# Mutating a minibinder against a GNAT family acetyltransferase

The target was a GNAT family N-acetyltransferase from the Bacteroidota/Chlorobiota group.

Target sequence: MTVRKSTLEDIAQLAVLFDRYRVFYNKESDVENAAIFLSERIESRDSEIFVAEAEDGVLAGFVQLYPLFSSTRMKRLWLLNDLYVDPRYRGKHVSVMLIDRAKQLVKETNAVGLILETTKSNVVGNTLYPRTGFTLDEEHNYYSWGE

Starting binder sequence: GKKELEEMKEKVRKVRLKALAVWAAAYAEGKINIKIDKELRKIHRKISNLKDPKEQYKEFKKLLKIPIEYHKMPPQ

Modelled complex:
């Protein structure tokens, strides 16, 4: 199992993983638009995507990071926005490998850190993230406006 | 000229994006498998390394047809 930066060559498999991720979050399946969305992110370099590739070339999972800034720290910040592992590869530490690669990106870019949010009901994520060194932020409210 | 070159680069970008979307849909439907995907990745890389956008455009247009035609090939 090798974790590496994704390229446009990965889109056939990556779009399917991304589509499954979206369906898991109750969105309608749309593999073609998943491919378009991911290709645009890669071409525009407005995200960083890493993939876990098995020895046979099958993509086992991915992580997508969005670049942000910390204004008060005046440095780069990374949002771990998407993390998904194919069910066939679960229980094999693939998510930990992907998270470790995301932490390496923080170091490579001299960023302040890595943030994420997940639903309170996400038992898997809320077990994984503390175990991999994330600290729960209980000091801030999260507000949204729009649809 | 420079304007014509930029127009051809945009044509290449659009046809590549369409090919990638078609491949992803075909992969999701089981019309291409991991062996075919490995070959498509090699071809994509080769085309991306071409220097002439007119050649890139021509080659990416050919790739739009591969998932349909691959269903007709005998098993390896």
């Amino acid at each position: 199992m090798t974790v590496r930066k994704s390229t446009l060559e990965d889109i056939a498999q990556l779009a399917v993983l991304f589509d499954r991720y979206r369906v898991f979050y109750n969105k309608e399946s749309d593999v073609e638009n998943a491919a378009i969305f991911l290709s645009e992110r890669i071409e525009s370099r407005d995200s960083e995507i890493f993939v876990a590739e098995a020895e046979d070339g099958v993509l086992a999972g991915f992580v997508q990071l969005y670049p942000l800034f910390s204004s008060t720290r005046m440095k780069r910040l990374w949002l771990l926005n998407d993390l998904y592992v194919d069910p066939r590869y679960r229980g094999k530490h693939v998510s930990v490998m992907l998270i470790d690669r995301a932490k390496q990106l923080v170091k490579e870019t001299n960023a302040v850190g890595l943030i994420l949010e997940t639903t309170k009901s996400n038992v898997v994520g809320n077990t994984l993230y503390p175990r991999t060194g994330f600290t729960l932020d209980e000091e801030h409210n999260y507000y949204s406006w729009g649809e | 000229g420079k304007k014509e070159l930029e127009e051809m680069k945009e044509k290449v970008r659009k046809v590549r994006l369409k090919a990638l979307a078609v491949w992803a849909a075909a992969y999701a439907e089981g019309k291409i498998n991991i062996k075919i995907d490995k070959e498509l990745r090699k071809i994509h890389r080769k085309i991306s390394n071409l220097k002439d956008p007119k050649e890139q455009y021509k080659e990416f247009k050919k790739l739009l047809k591969i998932p349909i035609e691959y269903h007709k090939m005998p098993p390896q």

All structures and outcomes here were computed, so they reflect predictions and not measured affinities.

## A28G

Binder residue A28, in the first helix, rested against target V31. Changing it to glycine was predicted to be advantageous, and this mutant became the working design. G28 only grazed target V16, and binder R16 lost its salt bridge to target E43. The contacts did not explain the gain, although removing the methyl group may have relieved crowding.

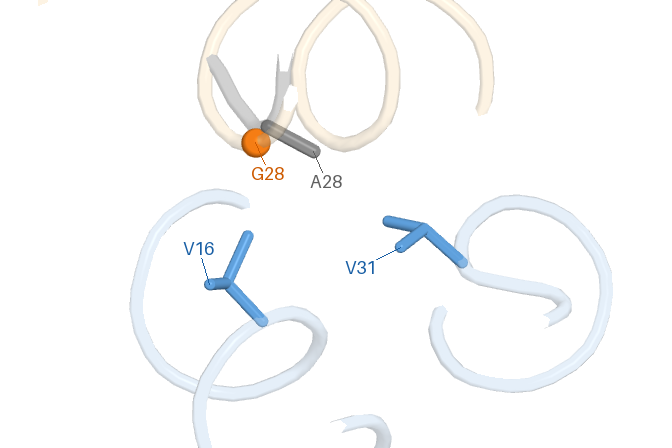
A28G beside target V16 and V31, with the old side chain gray, the new one orange and target residues blue. Throughout, dashed lines are the polar contacts of just the one model drawn; the text goes by what most predictions agree on, which may be fewer bonds.

## R13F/A21L/A24M

Along the binder's first helix, R13 touched target E43, A21 touched E32 and A24 touched A12. Predicted binding was much weaker with all three replaced. The new residues reached further: F13 added target S39 and E40, L21 added I36, and M24 added V31 and A35. However, binder A25 left target E32, and binder K38 lost its hydrogen bond to the target's D56 backbone. The added bulk may have disturbed a close fit.

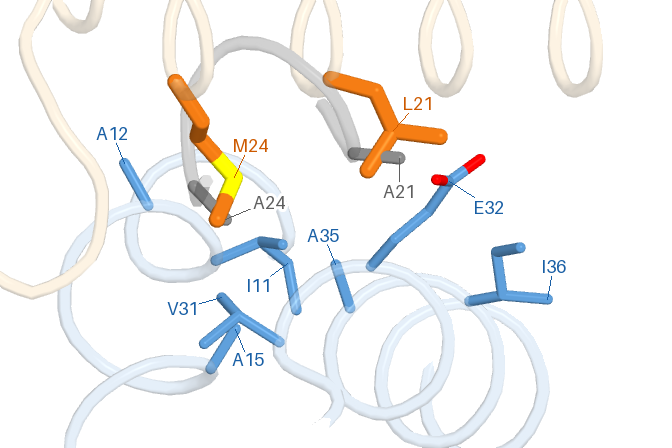
A24M and A21L near target A12, V31, E32, A35 and I36.

## K18R/L20N

Binder K18 had no lasting contact with the target, while L20 lay against target L8 and I11. The modelled interface deteriorated sharply in this mutant. R18 remained out of contact, and N20 kept I11 and hydrogen-bonded to target S39 but lost L8. A polar amide was probably a poor substitute for leucine on this hydrophobic patch, though K18R could have contributed.

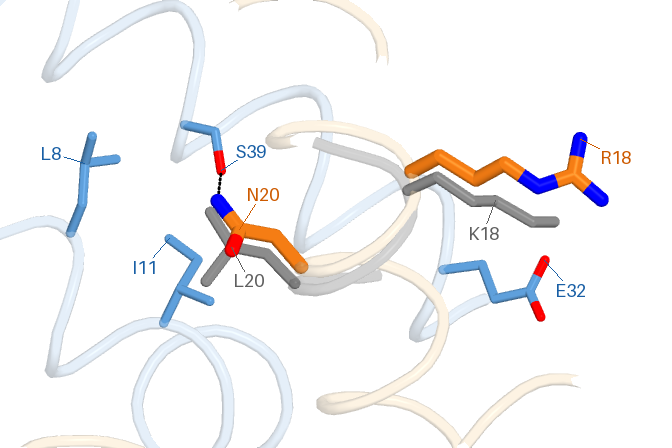
L20N and K18R with target L8, I11, E32 and S39.

## L20W/Y27Q

The binder's L20, on target L8 and I11, was changed together with Y27, which spanned target A12, Q13 and V16. The pair was predicted to be highly damaging, and the binder could not be placed reliably. Tryptophan may have overfilled the leucine's site, or glutamine may have failed to replace the tyrosine's broad ring.

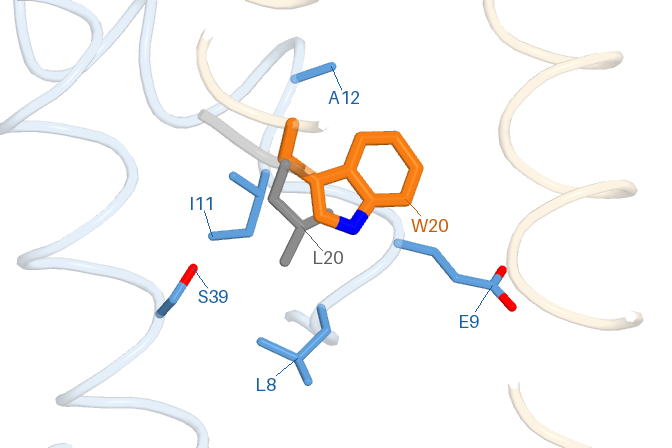
L20W among target L8, E9, I11, A12 and S39.

## A21V/M73Q

Binder A21 touched target E32, whereas M73 lay in a loop with no regular target contact. Predicted binding was stronger, and both mutations entered the working design. V21 kept E32 and reached target I36, Q73 stayed clear, and the salt bridge from binder R16 to target E43 returned. A small hydrophobic addition beside I36 was a plausible cause, but neither mutation was tested alone.

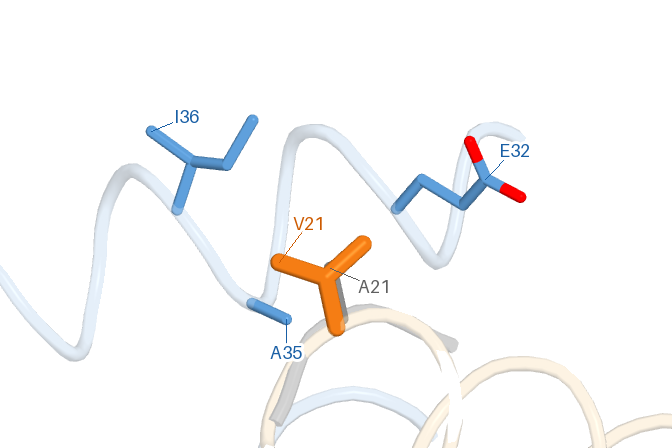
A21V beside target E32, A35 and I36.

## L20Y/D37F

Binder L20 covered target L8 and I11, and D37, in the second helix, hydrogen-bonded to target Q13. Making both aromatic was expected to hurt greatly. The binder adopted a different pose, in which Y20 touched L8 and hydrogen-bonded to its backbone but lost I11, while F37 had no stable partner. Crowding at position 20, loss of the Q13 bond, or both may have been responsible.

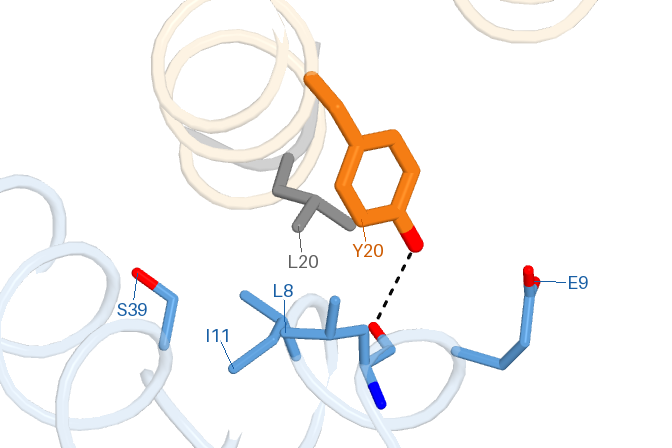
L20Y with target L8, E9, I11 and S39.

## H44F

In the binder's second helix, H44 leaned on target L8 and E9. Phenylalanine was predicted to be tolerated but brought no clear gain, so it was not kept. F44 touched the same residues, suggesting that the histidine's polar ring atoms were dispensable.

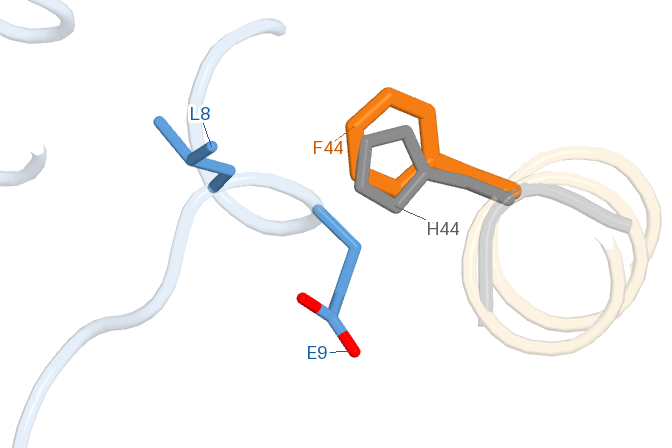
H44F against target L8 and E9.

## V21D

Binder V21 sat against target E32 and I36. With aspartate there, predicted binding was far weaker, and no dependable arrangement of the complex emerged. A carboxylate would probably be repelled by E32 and poorly accommodated beside hydrophobic I36.

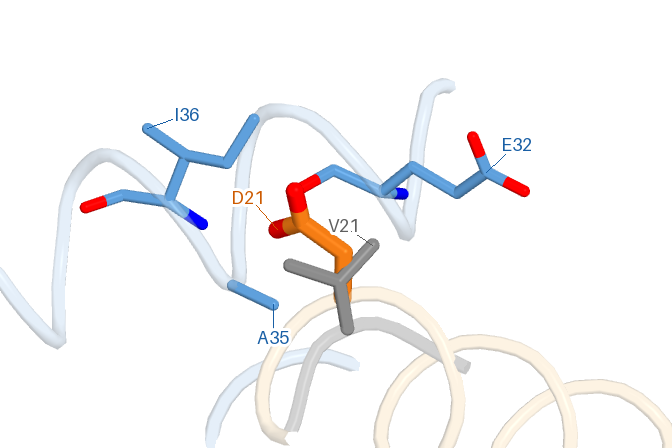
V21D laid onto the working design's pose, beside target E32, A35 and I36.

## G28N/H44P

Binder G28 made only a glancing contact with target V16, and H44 touched target L8 and E9. This mutant was predicted to be severely damaging. N28 met target V16 and V31, P44 retained only E9, and binder K38 lost its bond to the target backbone, although binder R41 gained a salt bridge to target E53. Proline could have distorted the second helix, and asparagine may have sat poorly against the valines.

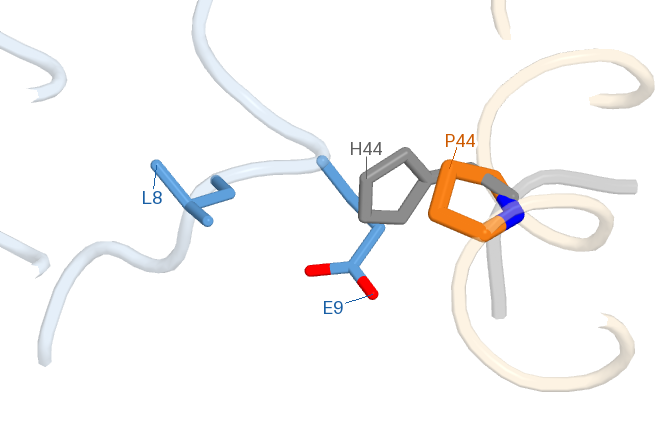
H44P beside target L8 and E9.

## R13Y/R16V/Y27T

Binder R13 touched target E43, R16 touched L8 and formed a salt bridge with E43, and Y27 covered A12, Q13 and V16. The modelled interface deteriorated drastically, leaving no trustworthy pose. The mutant removed both positive charges near E43 as well as a broad aromatic contact, and it placed β-branched residues in a helix. Any of these could have mattered.

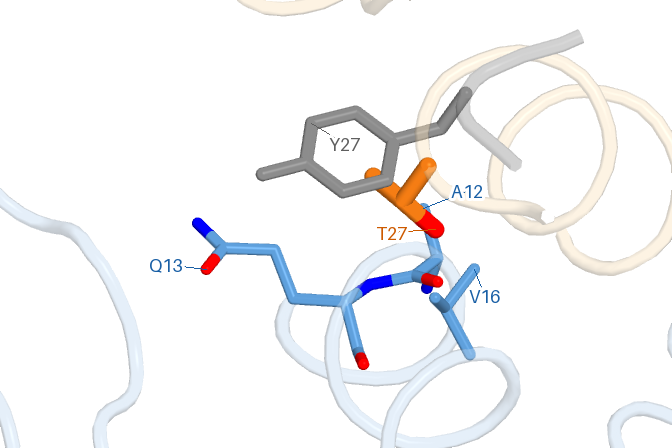
Y27T laid onto the working design's pose, near target A12, Q13 and V16.

## R13F

Binder R13, which lay against target E43, was now changed alone. Predicted binding was essentially unchanged, and the working design kept arginine. F13 touched target S39 and E43; binder R16 lost its salt bridge to E43, while R41 gained one to target E53. Position 13 apparently did not need a charge, which cast suspicion on A21L and A24M in the earlier triple mutant.

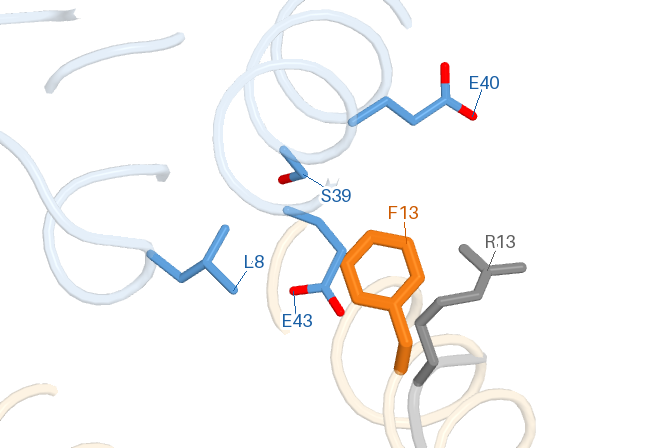
R13F with target L8, S39, E40 and E43.

## V21H/A24L/G28W

Binder V21 touched target E32 and I36, A24 touched A12, and G28 brushed V16. Enlarging all three was expected to hurt badly. H21 kept only I36, L24 spread over target A12, A15 and V31, and W28 lay on V16. Binder L17 lost target I36, and the K38 hydrogen bond disappeared. This face of the helix probably sat too close to the target for so much added volume.

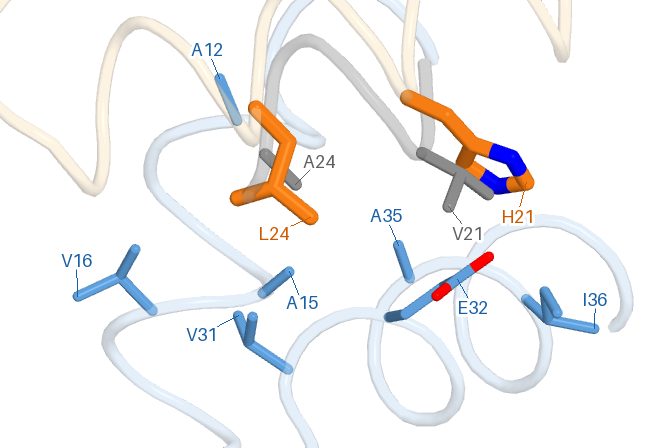
A24L and V21H near target A12, A15, V31, E32 and I36.

## A25Y

The binder's A25 rested on target E32. Tyrosine made predicted binding much weaker. Y25 contacted target V31 instead, and binder V21 lost target I36. The rigid ring may have pushed this stretch of helix out of position.

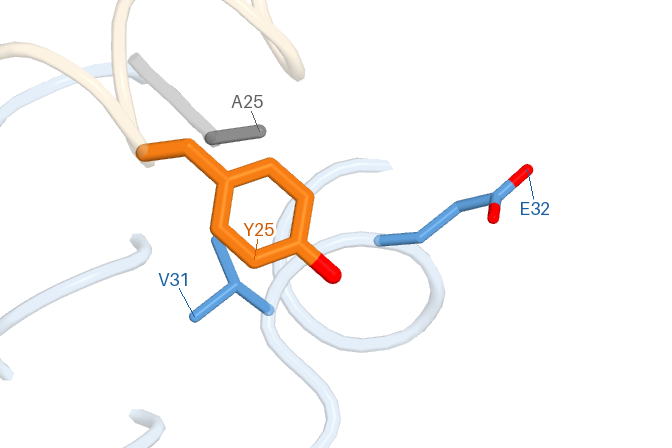
A25Y beside target V31 and E32.

## A24F/I34F

Binder A24 faced target A12, and I34, in the second helix, touched V58 in a target loop. The double mutant was predicted to be very damaging and gave no reliable complex. An alanine facing another alanine suggested little room for a ring at position 24, but the effect of I34F could not be separated.

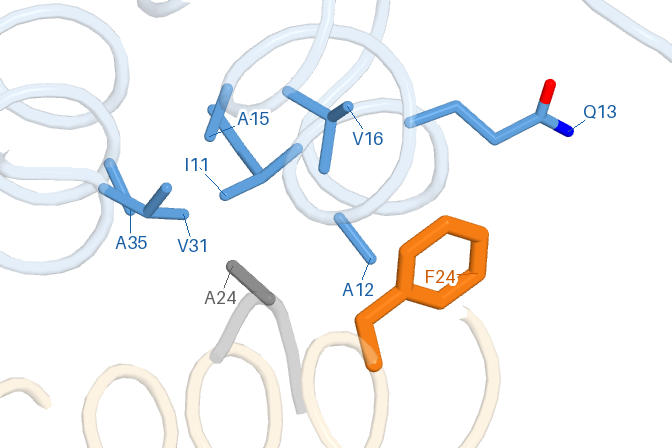
A24F among target residues including I11, A12, A15 and V31.

## A24Y

Here binder A24, opposite target A12, was the only residue changed. The modelled interface deteriorated greatly, with no credible placement of the binder. A ring at this position was therefore sufficient for a large predicted loss. Lack of space was the likely reason, consistent with the mutants containing M24, L24 and F24.

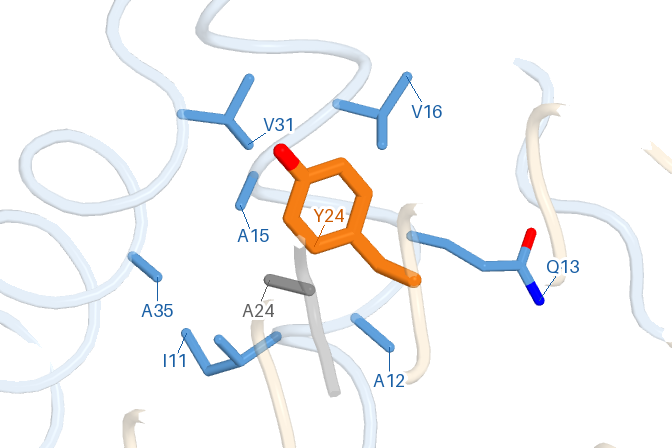
A24Y among target residues including I11, A12, A15 and V31.

## A25K/H44F/P67V

Binder A25 touched target E32, H44 touched L8 and E9, and P67, in the third helix, had no persistent target contact. The combination was predicted to be advantageous and became the working design.

K25 only skimmed target V31 and E32, F44 kept the histidine's partners, and V67 remained out of contact. Binder R41 gained a salt bridge to target E53 and a hydrogen bond to the G57 backbone, while binder V21 lost target I36 and K38 lost its bond to D56. Lysine may have complemented acidic E32, and replacing proline may have steadied the third helix. H44F alone had been neutral, but no single mutation could be credited.

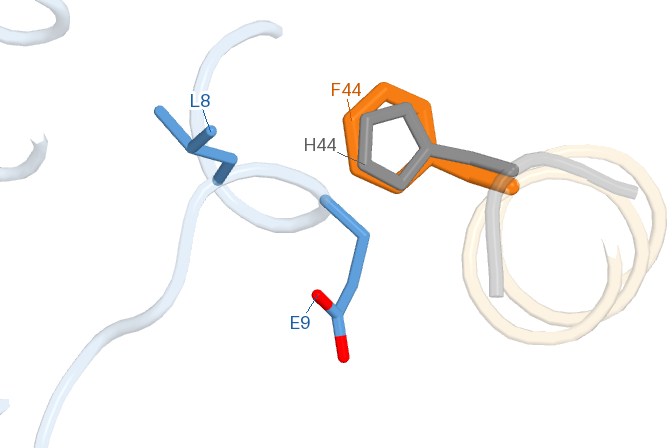
H44F, from the triple mutant, against target L8 and E9.

## K25A/D37H/F44H

Binder K25 lightly touched target V31 and E32, D37 hydrogen-bonded to Q13, and F44 lay on L8 and E9. Predicted binding was weaker in this mutant, which combined two reversions with D37H. A25 kept the light contacts and H37 still bonded to Q13, but H44 lacked L8. Binder Y27 gained a hydrogen bond to Q13 while losing target V16, and R41 lost its bond to target G57. These losses may have outweighed the gains, which included binder V21 regaining target I36.

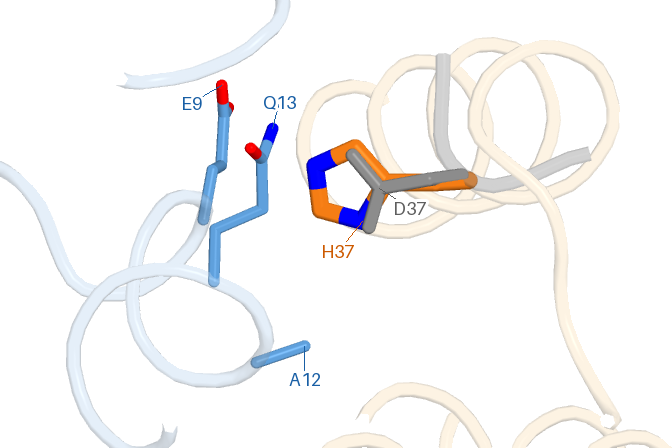
D37H near target E9, A12 and Q13.

## L20I

Binder L20 still lay on target L8 and I11. Isoleucine was predicted to be tolerated, with no clear advantage, so leucine stayed. I20 preserved both contacts, and binder W23 additionally reached target E9. Matching leucine's size and hydrophobicity probably distinguished isoleucine from the asparagine, tryptophan and tyrosine tried earlier.

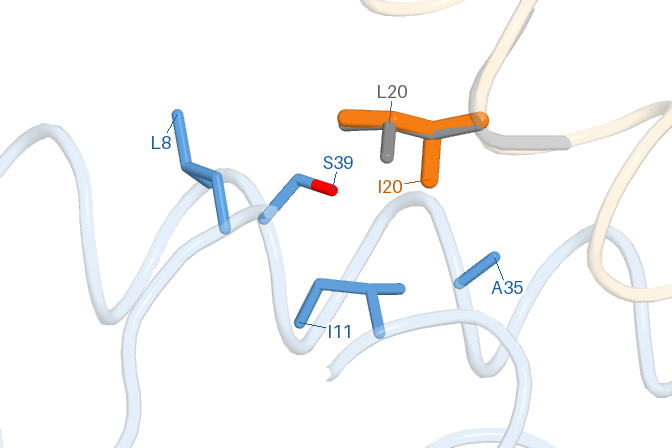
L20I with target L8, I11, A35 and S39.

## F44L

Binder F44 covered target L8 and E9. Leucine was expected neither to help nor to hurt appreciably and was not adopted. L44 kept both contacts, suggesting that this site needed moderate bulk but not an aromatic ring.

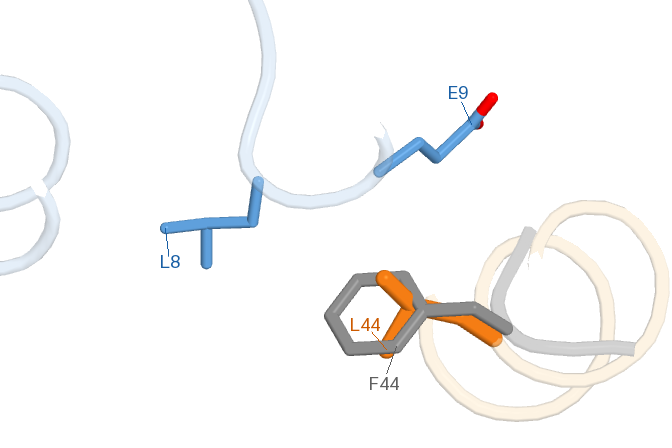
F44L against target L8 and E9.

## The final design

The best design carried A21V/A25K/A28G/H44F/P67V/M73Q. Its interface was modelled with confidence, and its predicted binding was far stronger than that of the starting binder.

Final binder sequence: GKKELEEMKEKVRKVRLKALVVWAKAYGEGKINIKIDKELRKIFRKISNLKDPKEQYKEFKKLLKIVIEYHKQPPQ

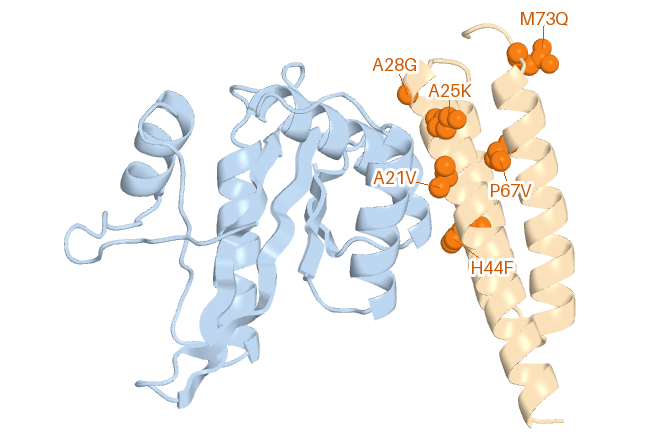
The final complex, with the target pale blue, the binder pale orange and side chains that differ from the start as orange spheres.

## What this target wants from a binder

The predictions favored a closely fitting first helix, with leucine or isoleucine at binder position 20 against target L8 and I11. Small residues were favored further along: valine at 21, alanine at 24 opposite target A12, and glycine at 28. Position 25 accepted alanine or flexible lysine. Binder L17 on target I36, W23 on A12 and Y27 across A12, Q13 and V16 completed this surface, though none was mutated alone.

Around that patch, the final model paired binder arginines with target acids: R13 and R16 with E43, R41 with D10 and E53, and R45 with E9. Of these, R13 was predicted to be replaceable by phenylalanine. In the second helix, I34 met the target loop at G57 and V58, D37 hydrogen-bonded to target Q13, and position 44 accepted histidine, phenylalanine or leucine over target L8 and E9.

The predictions argued most directly against aspartate at binder position 21 and tyrosine at 24 or 25. Combined mutants also cautioned against other large residues at 21, 24 and 28, polar or aromatic residues at 20, loss of Y27, and proline at 44. On this target, a side chain that reached more residues did not necessarily improve predicted binding.